# Reading the interface between a nanobody and a bacterial peptidase

The target, a bacterial peptidase or one domain of it: MILSFRSRGLKRLHVKGDPRGLNPQHVAKIELILDMLDHARAPEDMNLAKLDFHKLTGENPPRWSVHINGNWCITFAFDGEDVVAVDYEDYH

The starting nanobody: QVQLQESGGGLVQAGGSLRLSCTVSGRTSRLGNLGWFRQAAGKGREFVAAMSSYSGSTYHTDSVKGRFTISKDSAKNTMYLQMNSLKPEDTAVYYCAHAFYLPDSGELLYLPNWGQGTQVTVSS

A model of the two together, with the target as the first chain:
Amino acid sequence: MILSFRSRGLKRLHVKGDPRGLNPQHVAKIELILDMLDHARAPEDMNLAKLDFHKLTGENPPRWSVHINGNWCITFAFDGEDVVAVDYEDYH
Amino acid sequence: QVQLQESGGGLVQAGGSLRLSCTVSGRTSRLGNLGWFRQAAGKGREFVAAMSSYSGSTYHTDSVKGRFTISKDSAKNTMYLQMNSLKPEDTAVYYCAHAFYLPDSGELLYLPNWGQGTQVTVSS
Repeated sequence: MILSFRSRGLKRLHVKGDPRGLNPQHVAKIELILDMLDHARAPEDMNLAKLDFHKLTGENPPRWSVHINGNWCITFAFDGEDVVAVDYEDYH
Repeated sequence: QVQLQESGGGLVQAGGSLRLSCTVSGRTSRLGNLGWFRQAAGKGREFVAAMSSYSGSTYHTDSVKGRFTISKDSAKNTMYLQMNSLKPEDTAVYYCAHAFYLPDSGELLYLPNWGQGTQVTVSS
């Protein structure tokens, strides 16, 4: 279950269904990824080839990334079986 | 923390009908994106049908199209599979899981948190 967000836009979308502050072309895929994270039990559940799942270098505690489109990603950490610190990032 | 419970299986004659249920329980009250899979004895699991929680669109494998209908009751946190015109080849253990359709690629993704399943047996 997602317990916290770094991104206010992701939190608003997940909690209220309100996509303001997000790229409209990304919203449908963001909703699917957030729904997956809300039901994931471990980082490996997000390890699907089409999502370009990978662990972020140098993060402590560990964080992972999945691909949305272009350079945009959703990043997250796990606290036990829960997901925390979910963010929406542009990797250049 | 989130649990899926399948029910409604049984023994039925060819041409008959059954309705399966998948009830979601645990810390979230959301149904989310759900789908049905089945596994015949000695075979791998195969996709049967899925429903998008966002668009309400449904997706079915070709062998069940027109015979099976997926629906939901959000008030009961339950997804249903209405199976009509059942055939012996529909005999399998049926599982529900979180399933996600990617419209860009046409691919179906799913989380591997399977329940116990419910047995459907269709006699000739």

Let's begin with the site. It centred on a target helix carrying L32, D35, M36 and H39, with R41, D45, L48, K50 and D82 around it. The nanobody's CDR3 loop lay across the hydrophobic part, while CDR1 brought polar and charged groups to the target's aspartates. Residues are numbered sequentially along each chain, without an antibody numbering scheme.

Every structure and binding effect here came from computation, with nothing measured at the bench. At each step a script altered the best design so far, which we'll call the template, and the variant was compared with it.

## L111H

We start with L111H in CDR3, which reduced predicted binding. The leucine had rested against the target's M36, H39 and D45. With histidine, the complex could not be modelled reliably, so there were no new contacts to inspect. A polar ring was probably a poor substitute for an aliphatic side chain beside that methionine.

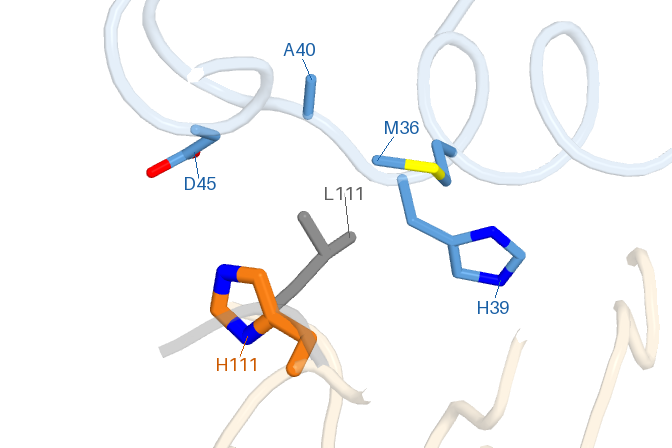
L111H, with the old side chain in gray, the new one in orange and target residues M36, H39, A40 and D45 in blue. Throughout, dashed lines are the polar contacts of just the one model drawn; the text goes by what most predictions agree on, which may be fewer bonds.

## N33Y

N33Y, in CDR1, was expected to hurt. The asparagine had hydrogen-bonded to the target's D35 through both its backbone and its side chain, and the tyrosine variant found no dependable placement. One plausible reading is that a large ring did not fit so close to the helix. The starting design remained the template.

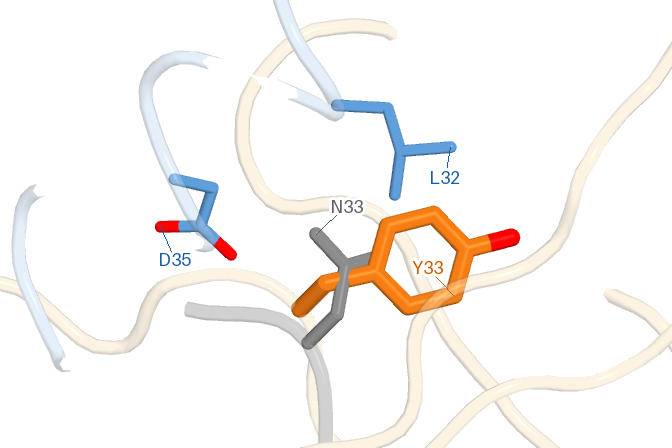
N33Y beside target residues L32 and D35.

## S52N and Y101L

Together, S52N in CDR2 and Y101L in CDR3 improved predicted binding, and this variant became the template. Little happened at the changed positions themselves. The serine had no lasting contact and the asparagine only grazed the target's L32, as did both residues at position 101.

Now look at their neighbours. The nanobody's Y54 left the target's E31 and hydrogen-bonded to D35. Its P103 settled against the target's L32, and its D104 formed a salt bridge with the target's K29. The benefit may therefore have come from repositioned loops, though we can't credit either change alone.

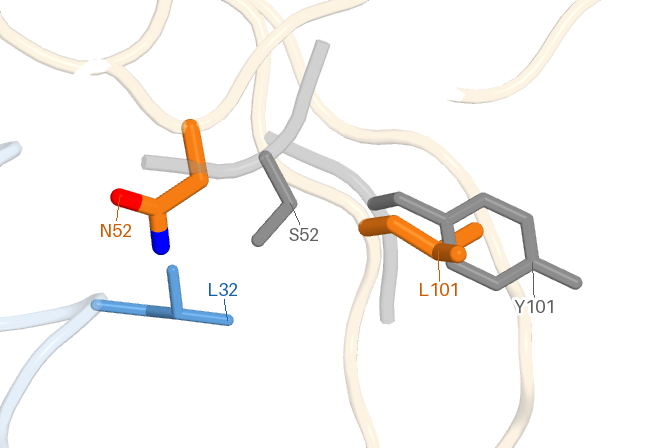
S52N and Y101L with target residue L32.

## R27A

Predicted binding fell with R27A, and the template was kept. This CDR1 arginine had touched the target's M1 and formed a salt bridge with D82. Alanine still touched the methionine but had no charge to offer the aspartate, which suggests that the charge pair was the useful part.

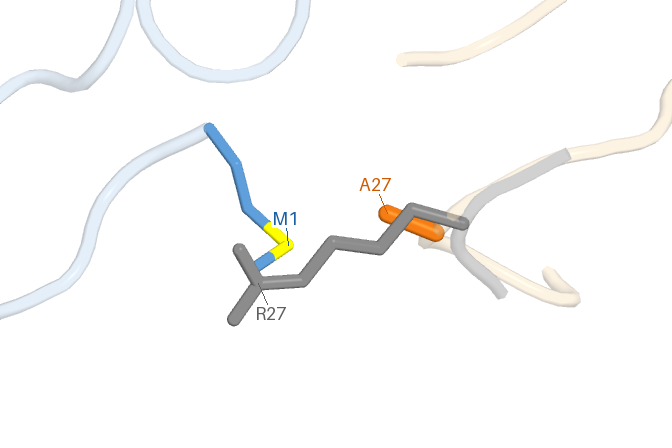
R27A near target residue M1, with the old binder superimposed on the new pose.

## R30I

R30I, also in CDR1, was expected to hurt. In this template the arginine's backbone hydrogen-bonded to the target's H39, whereas isoleucine kept no consistent contact. How does a side chain cost you a backbone bond? Isoleucine branches right beside the main chain and may have shifted the loop. Losing a positive charge near an acidic stretch of the target could also have mattered.

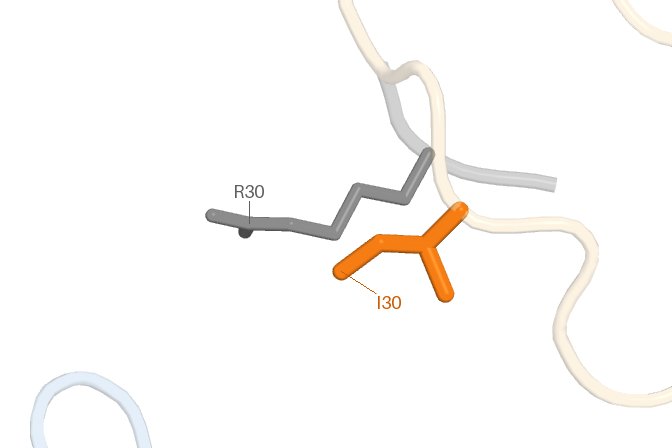
R30I, with no target residue near enough to draw.

## L102I

The conservative CDR3 change L102I reduced predicted binding. Both isomers leaned on the target's K29, but in the variant the nanobody's D104 lost its salt bridge to that lysine. Moving the branch point perhaps nudged the loop enough to separate the charges. Leucine stayed.

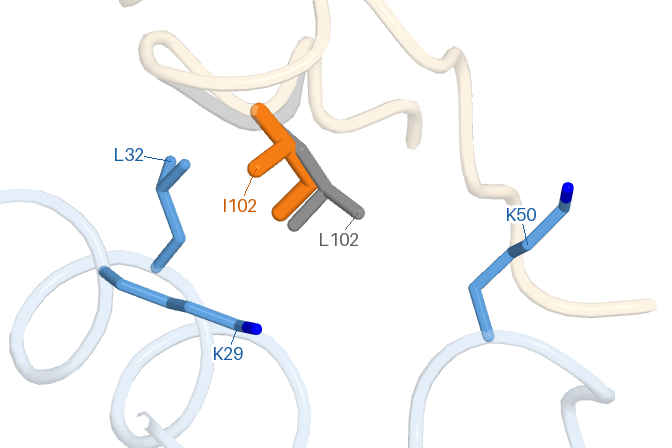
L102I among target residues K29, L32 and K50.

## L108I

The same swap further along CDR3, L108I, improved predicted binding and was carried forward. Neither residue made lasting contact with the target, so the contacts don't explain the gain. An effect on the loop's own shape is possible, but that is conjecture.

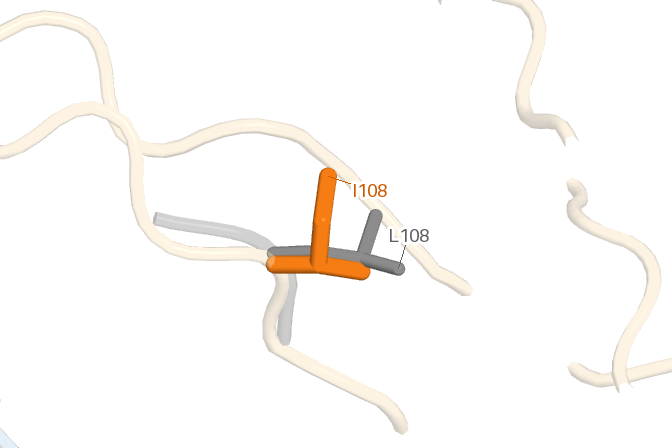
L108I, with no target residue within drawing range.

## F100Y

F100Y was expected to help greatly, and it joined the template. The CDR3 phenylalanine had lain against the target's L32 and M36. Tyrosine kept that packing, added contact with D35 and hydrogen-bonded to it. Meanwhile the nanobody's N33 traded its side-chain bond to that aspartate for simple packing.

Think about what this stretch of helix offered: hydrophobic side chains right next to a carboxylate. Tyrosine can serve both, with a ring for the first and a hydroxyl for the second. Since this change came alone, the added hydroxyl is the likely source of the gain.

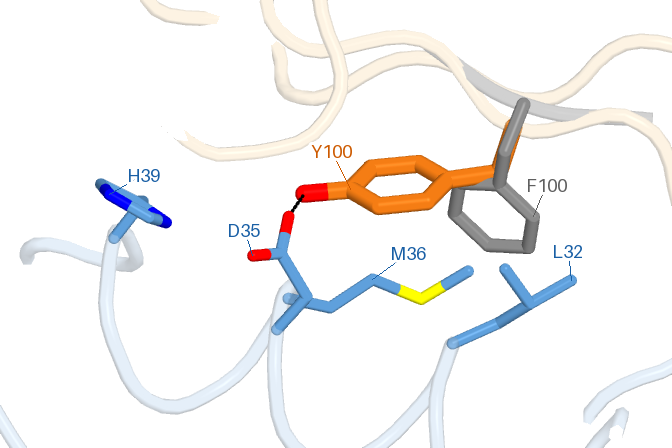
F100Y against target residues L32, D35, M36 and H39.

## L102Q and L109D

With L102Q and L109D, both in CDR3, predicted binding was reduced. In the template, L102 now lay against the target's K50, and L109 against the target's L48 and L51. The glutamine hydrogen-bonded to the target's K29 instead, while the aspartate kept L48 but lost L51. The nanobody's Y100 also gained a bond to the backbone of the target's M36.

Notice that new hydrogen bonds did not ensure a better design. Putting a charge against leucines may have cost more than they returned, although the changes weren't tested apart. Neither was kept.

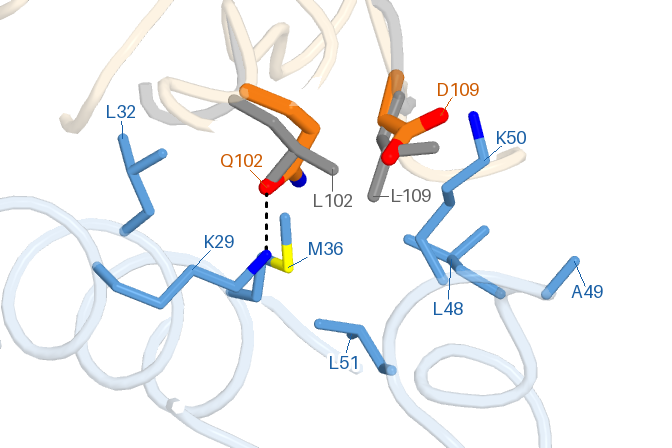
L102Q and L109D with target residues K29, L32, M36 and L48 through L51.

## P103Q and P112M

Replacing CDR3 prolines through P103Q and P112M sharply reduced predicted binding. P103 had touched the target's K29, and the glutamine made no stable contact. P112 had sat against the target's D45, and the methionine went to M36 instead. The nanobody's L111 lost its own contact with that M36, and its N113 stopped packing against the target's R41. Prolines restrict a backbone, so one or both may have been holding the loop in a useful shape.

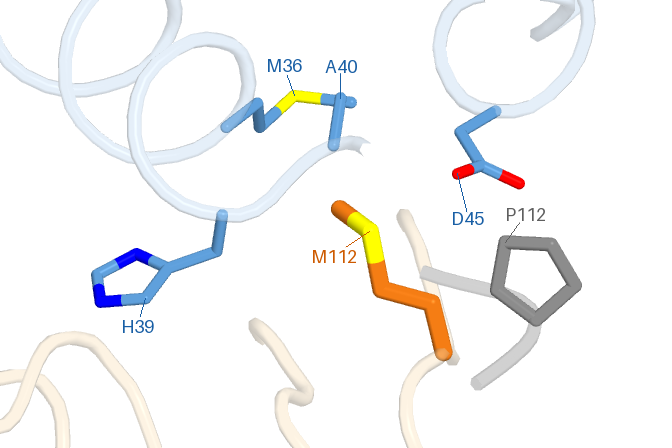
P112M near target residues M36, H39, A40 and D45.

## L111Y

L111Y was expected to hurt badly. Seen up close, that is surprising: tyrosine kept the leucine's contacts with the target's M36, H39 and D45, and added a hydrogen bond to the M36 backbone. The nanobody's H98 even gained a bond to the target's H39.

But elsewhere the nanobody's Y54, P112 and N113 lost interactions with the target's D35, D45 and R41, respectively. The larger ring probably made room at its neighbours' expense. Taken with the histidine result, this suggests a space better suited to leucine than to a polar aromatic ring.

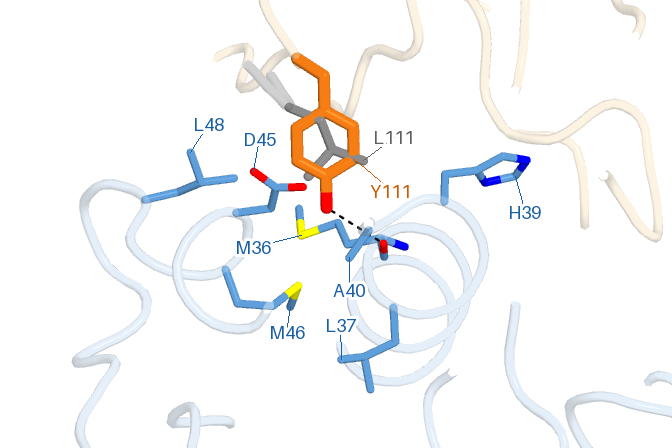
L111Y surrounded by target residues M36, L37, H39, A40, D45, M46 and L48.

## R30L and L102P

Predicted binding dropped steeply with R30L and L102P. By now the CDR1 arginine was well connected. It packed against the target's H14, hydrogen-bonded to that residue's side chain and backbone, formed a salt bridge with D38 and kept its backbone bond to H39. The nanobody's L102 had rested on the target's K50.

The variant gave no trustworthy pose. Leucine could not have reproduced the arginine's side-chain bonds, and proline may have distorted CDR3, so either could have been responsible.

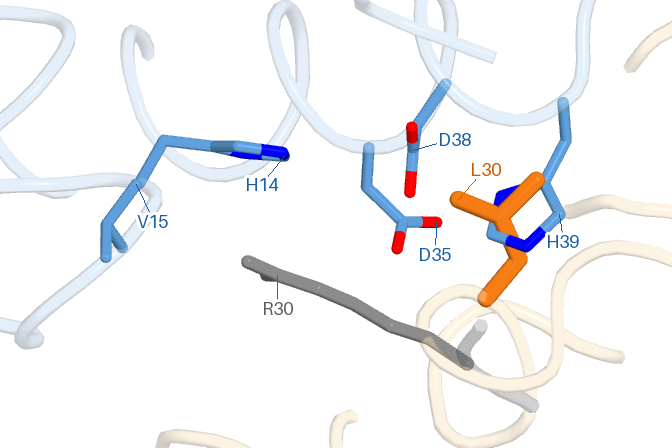
R30L with target residues H14, V15, D35, D38 and H39, the variant superimposed on the earlier design's pose.

## Y100E and D104H

The CDR3 pair Y100E and D104H was expected to hurt severely. The tyrosine had covered the target's L32 and M36 while bonding to D35, and the aspartate had paired with the target's K29. No reliable complex emerged for the variant. Chemistry offers a suspect in each change: glutamate would bring a negative charge up to the target's D35, and histidine would remove the one facing its K29.

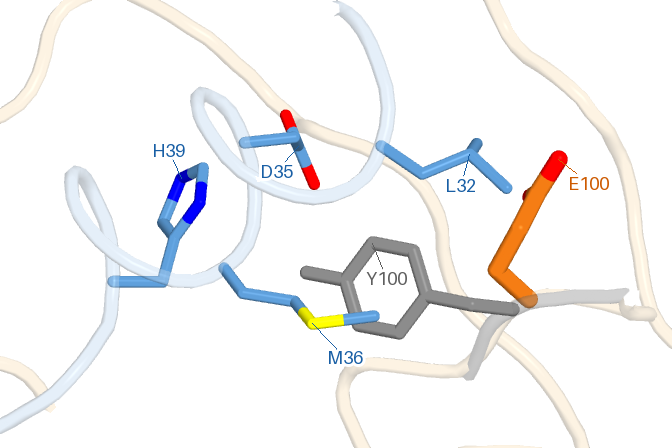
Y100E with target residues L32, D35, M36 and H39, the variant overlaid on the earlier design's pose.

## L102Y

L102Y left predicted binding essentially unchanged. Tyrosine kept the leucine's contact with the target's K50 and reached K29 too, while the nanobody's T28 gained packing against the target's H39. There was evidently room for a ring here, but the added contact brought no clear benefit, and the template kept its leucine.

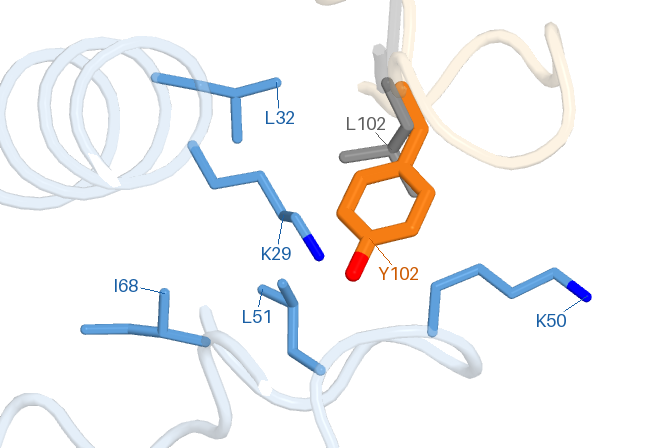
L102Y among target residues K29, L32, K50, L51 and I68.

## R30Y and P112H

Combining R30Y in CDR1 with P112H in CDR3 greatly reduced predicted binding. The arginine had engaged the target's H14, D38 and H39, and the proline its D45. The variant could not be placed with confidence. Tyrosine can donate a hydrogen bond but cannot supply arginine's charge, and histidine lacks proline's backbone constraint. We can't say how the loss divided between them.

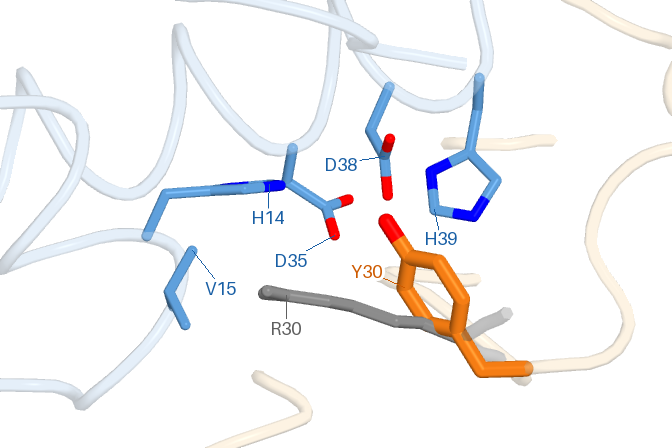
R30Y with target residues H14, V15, D35, D38 and H39, the variant placed on the earlier design's pose.

## Y100F and L101Y

Y100F and L101Y, which restored the starting residues at those CDR3 positions, were expected to hurt a great deal. Phenylalanine still touched the target's D35 and M36 but lost L32 and the hydrogen bond to D35. At position 101, the leucine's faint contact with the target's L32 disappeared.

The nanobody's N33 recovered its side-chain bond to the target's D35, yet its T28, L102 and D104 lost interactions with the target's H39, K50 and K29, respectively. This agreed with the earlier case for the hydroxyl, though the change at 101 may have contributed.

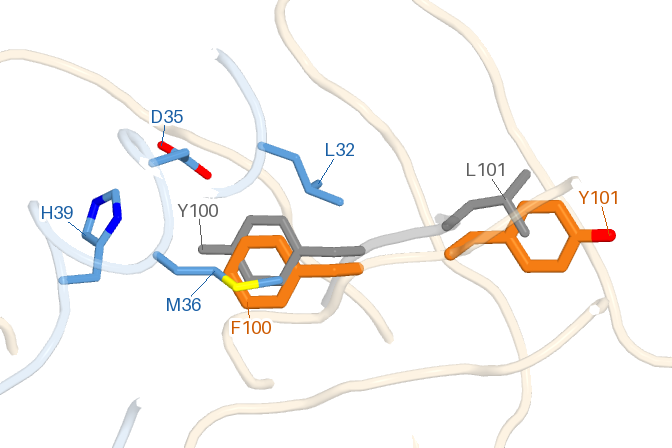
Y100F and L101Y with target residues L32, D35, M36 and H39.

## H98T

Predicted binding was much reduced by H98T, at the base of CDR3. The histidine had packed against the target's H39, and with threonine no convincing pose was found. The short side chain probably could not fill the ring's place, whether in meeting the target or in supporting the loop.

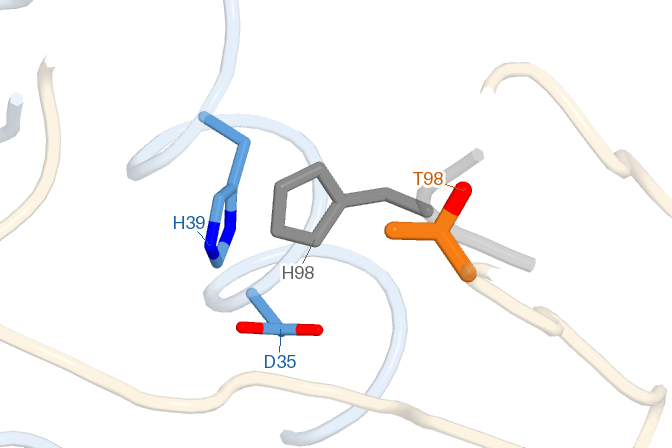
H98T near target residues D35 and H39.

## L102F

L102F was expected to hurt. Where leucine had touched the target's K50, phenylalanine lay among K29, L32, M36 and L51. At the same time, the nanobody's T28 lost its hydrogen bond to the target's H39, and its N33 stopped packing against the target's D35. The ring may have sunk toward the hydrophobic patch and disturbed CDR1's fit, whereas the more polar tyrosine had stayed by the lysines.

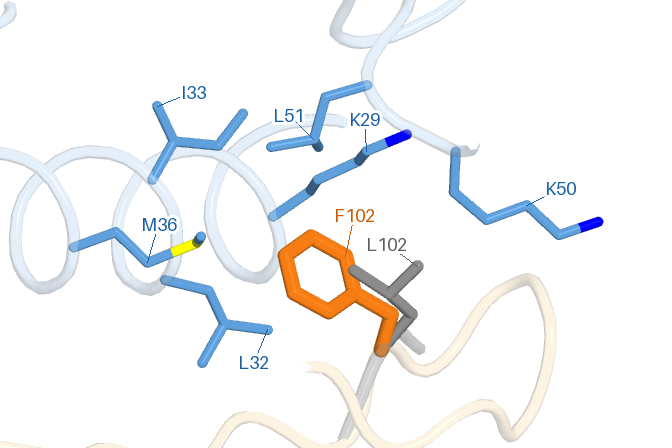
L102F among target residues K29, L32, I33, M36, K50 and L51.

## What this target wants

The best design carried S52N, F100Y, Y101L and L108I. Its interface was modelled with confidence, and its predicted binding was far better than the starting nanobody's.

Its sequence: QVQLQESGGGLVQAGGSLRLSCTVSGRTSRLGNLGWFRQAAGKGREFVAAMNSYSGSTYHTDSVKGRFTISKDSAKNTMYLQMNSLKPEDTAVYYCAHAYLLPDSGEILYLPNWGQGTQVTVSS

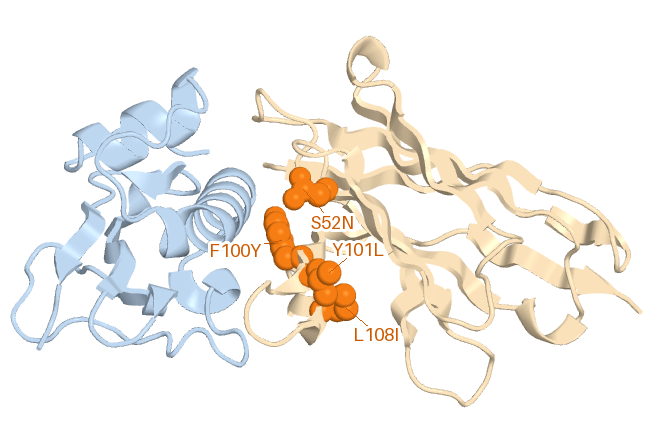
The whole final complex, with the target in pale blue, the binder in pale orange and the side chains that differ from the start as orange spheres.

So what should you take away? At the centre, the predictions favored a tyrosine at binder position 100, covering the target's L32 and M36 while bonding to D35. Around it they favored histidine at 98 against the target's H39, leucine at 111 against M36, H39 and D45, and a compact asparagine at 33 beside D35, which the binder's Y54 also bonded.

At the edges they favored complementary charges: binder R27 for the target's D82, binder R30 for its D38 and H14, and binder D104 for its K29. Position 102 accepted leucine or tyrosine, but did less well with isoleucine or phenylalanine. Support for D104, for leucine at 109 against the target's L48 and L51, and for the prolines at 103 and 112 was less direct, since each was replaced only alongside another change. The same caution applies to N52 and L101, while I108 was favored for reasons the contacts did not reveal.

The predictions argued against removing the CDR1 arginines, shrinking position 98, putting tyrosine at 33 or polar rings at 111, and probably against placing acids beside the target's D35 or its exposed leucines. They also favored judging the whole interface, because a side chain that gained contacts of its own often cost its neighbours theirs.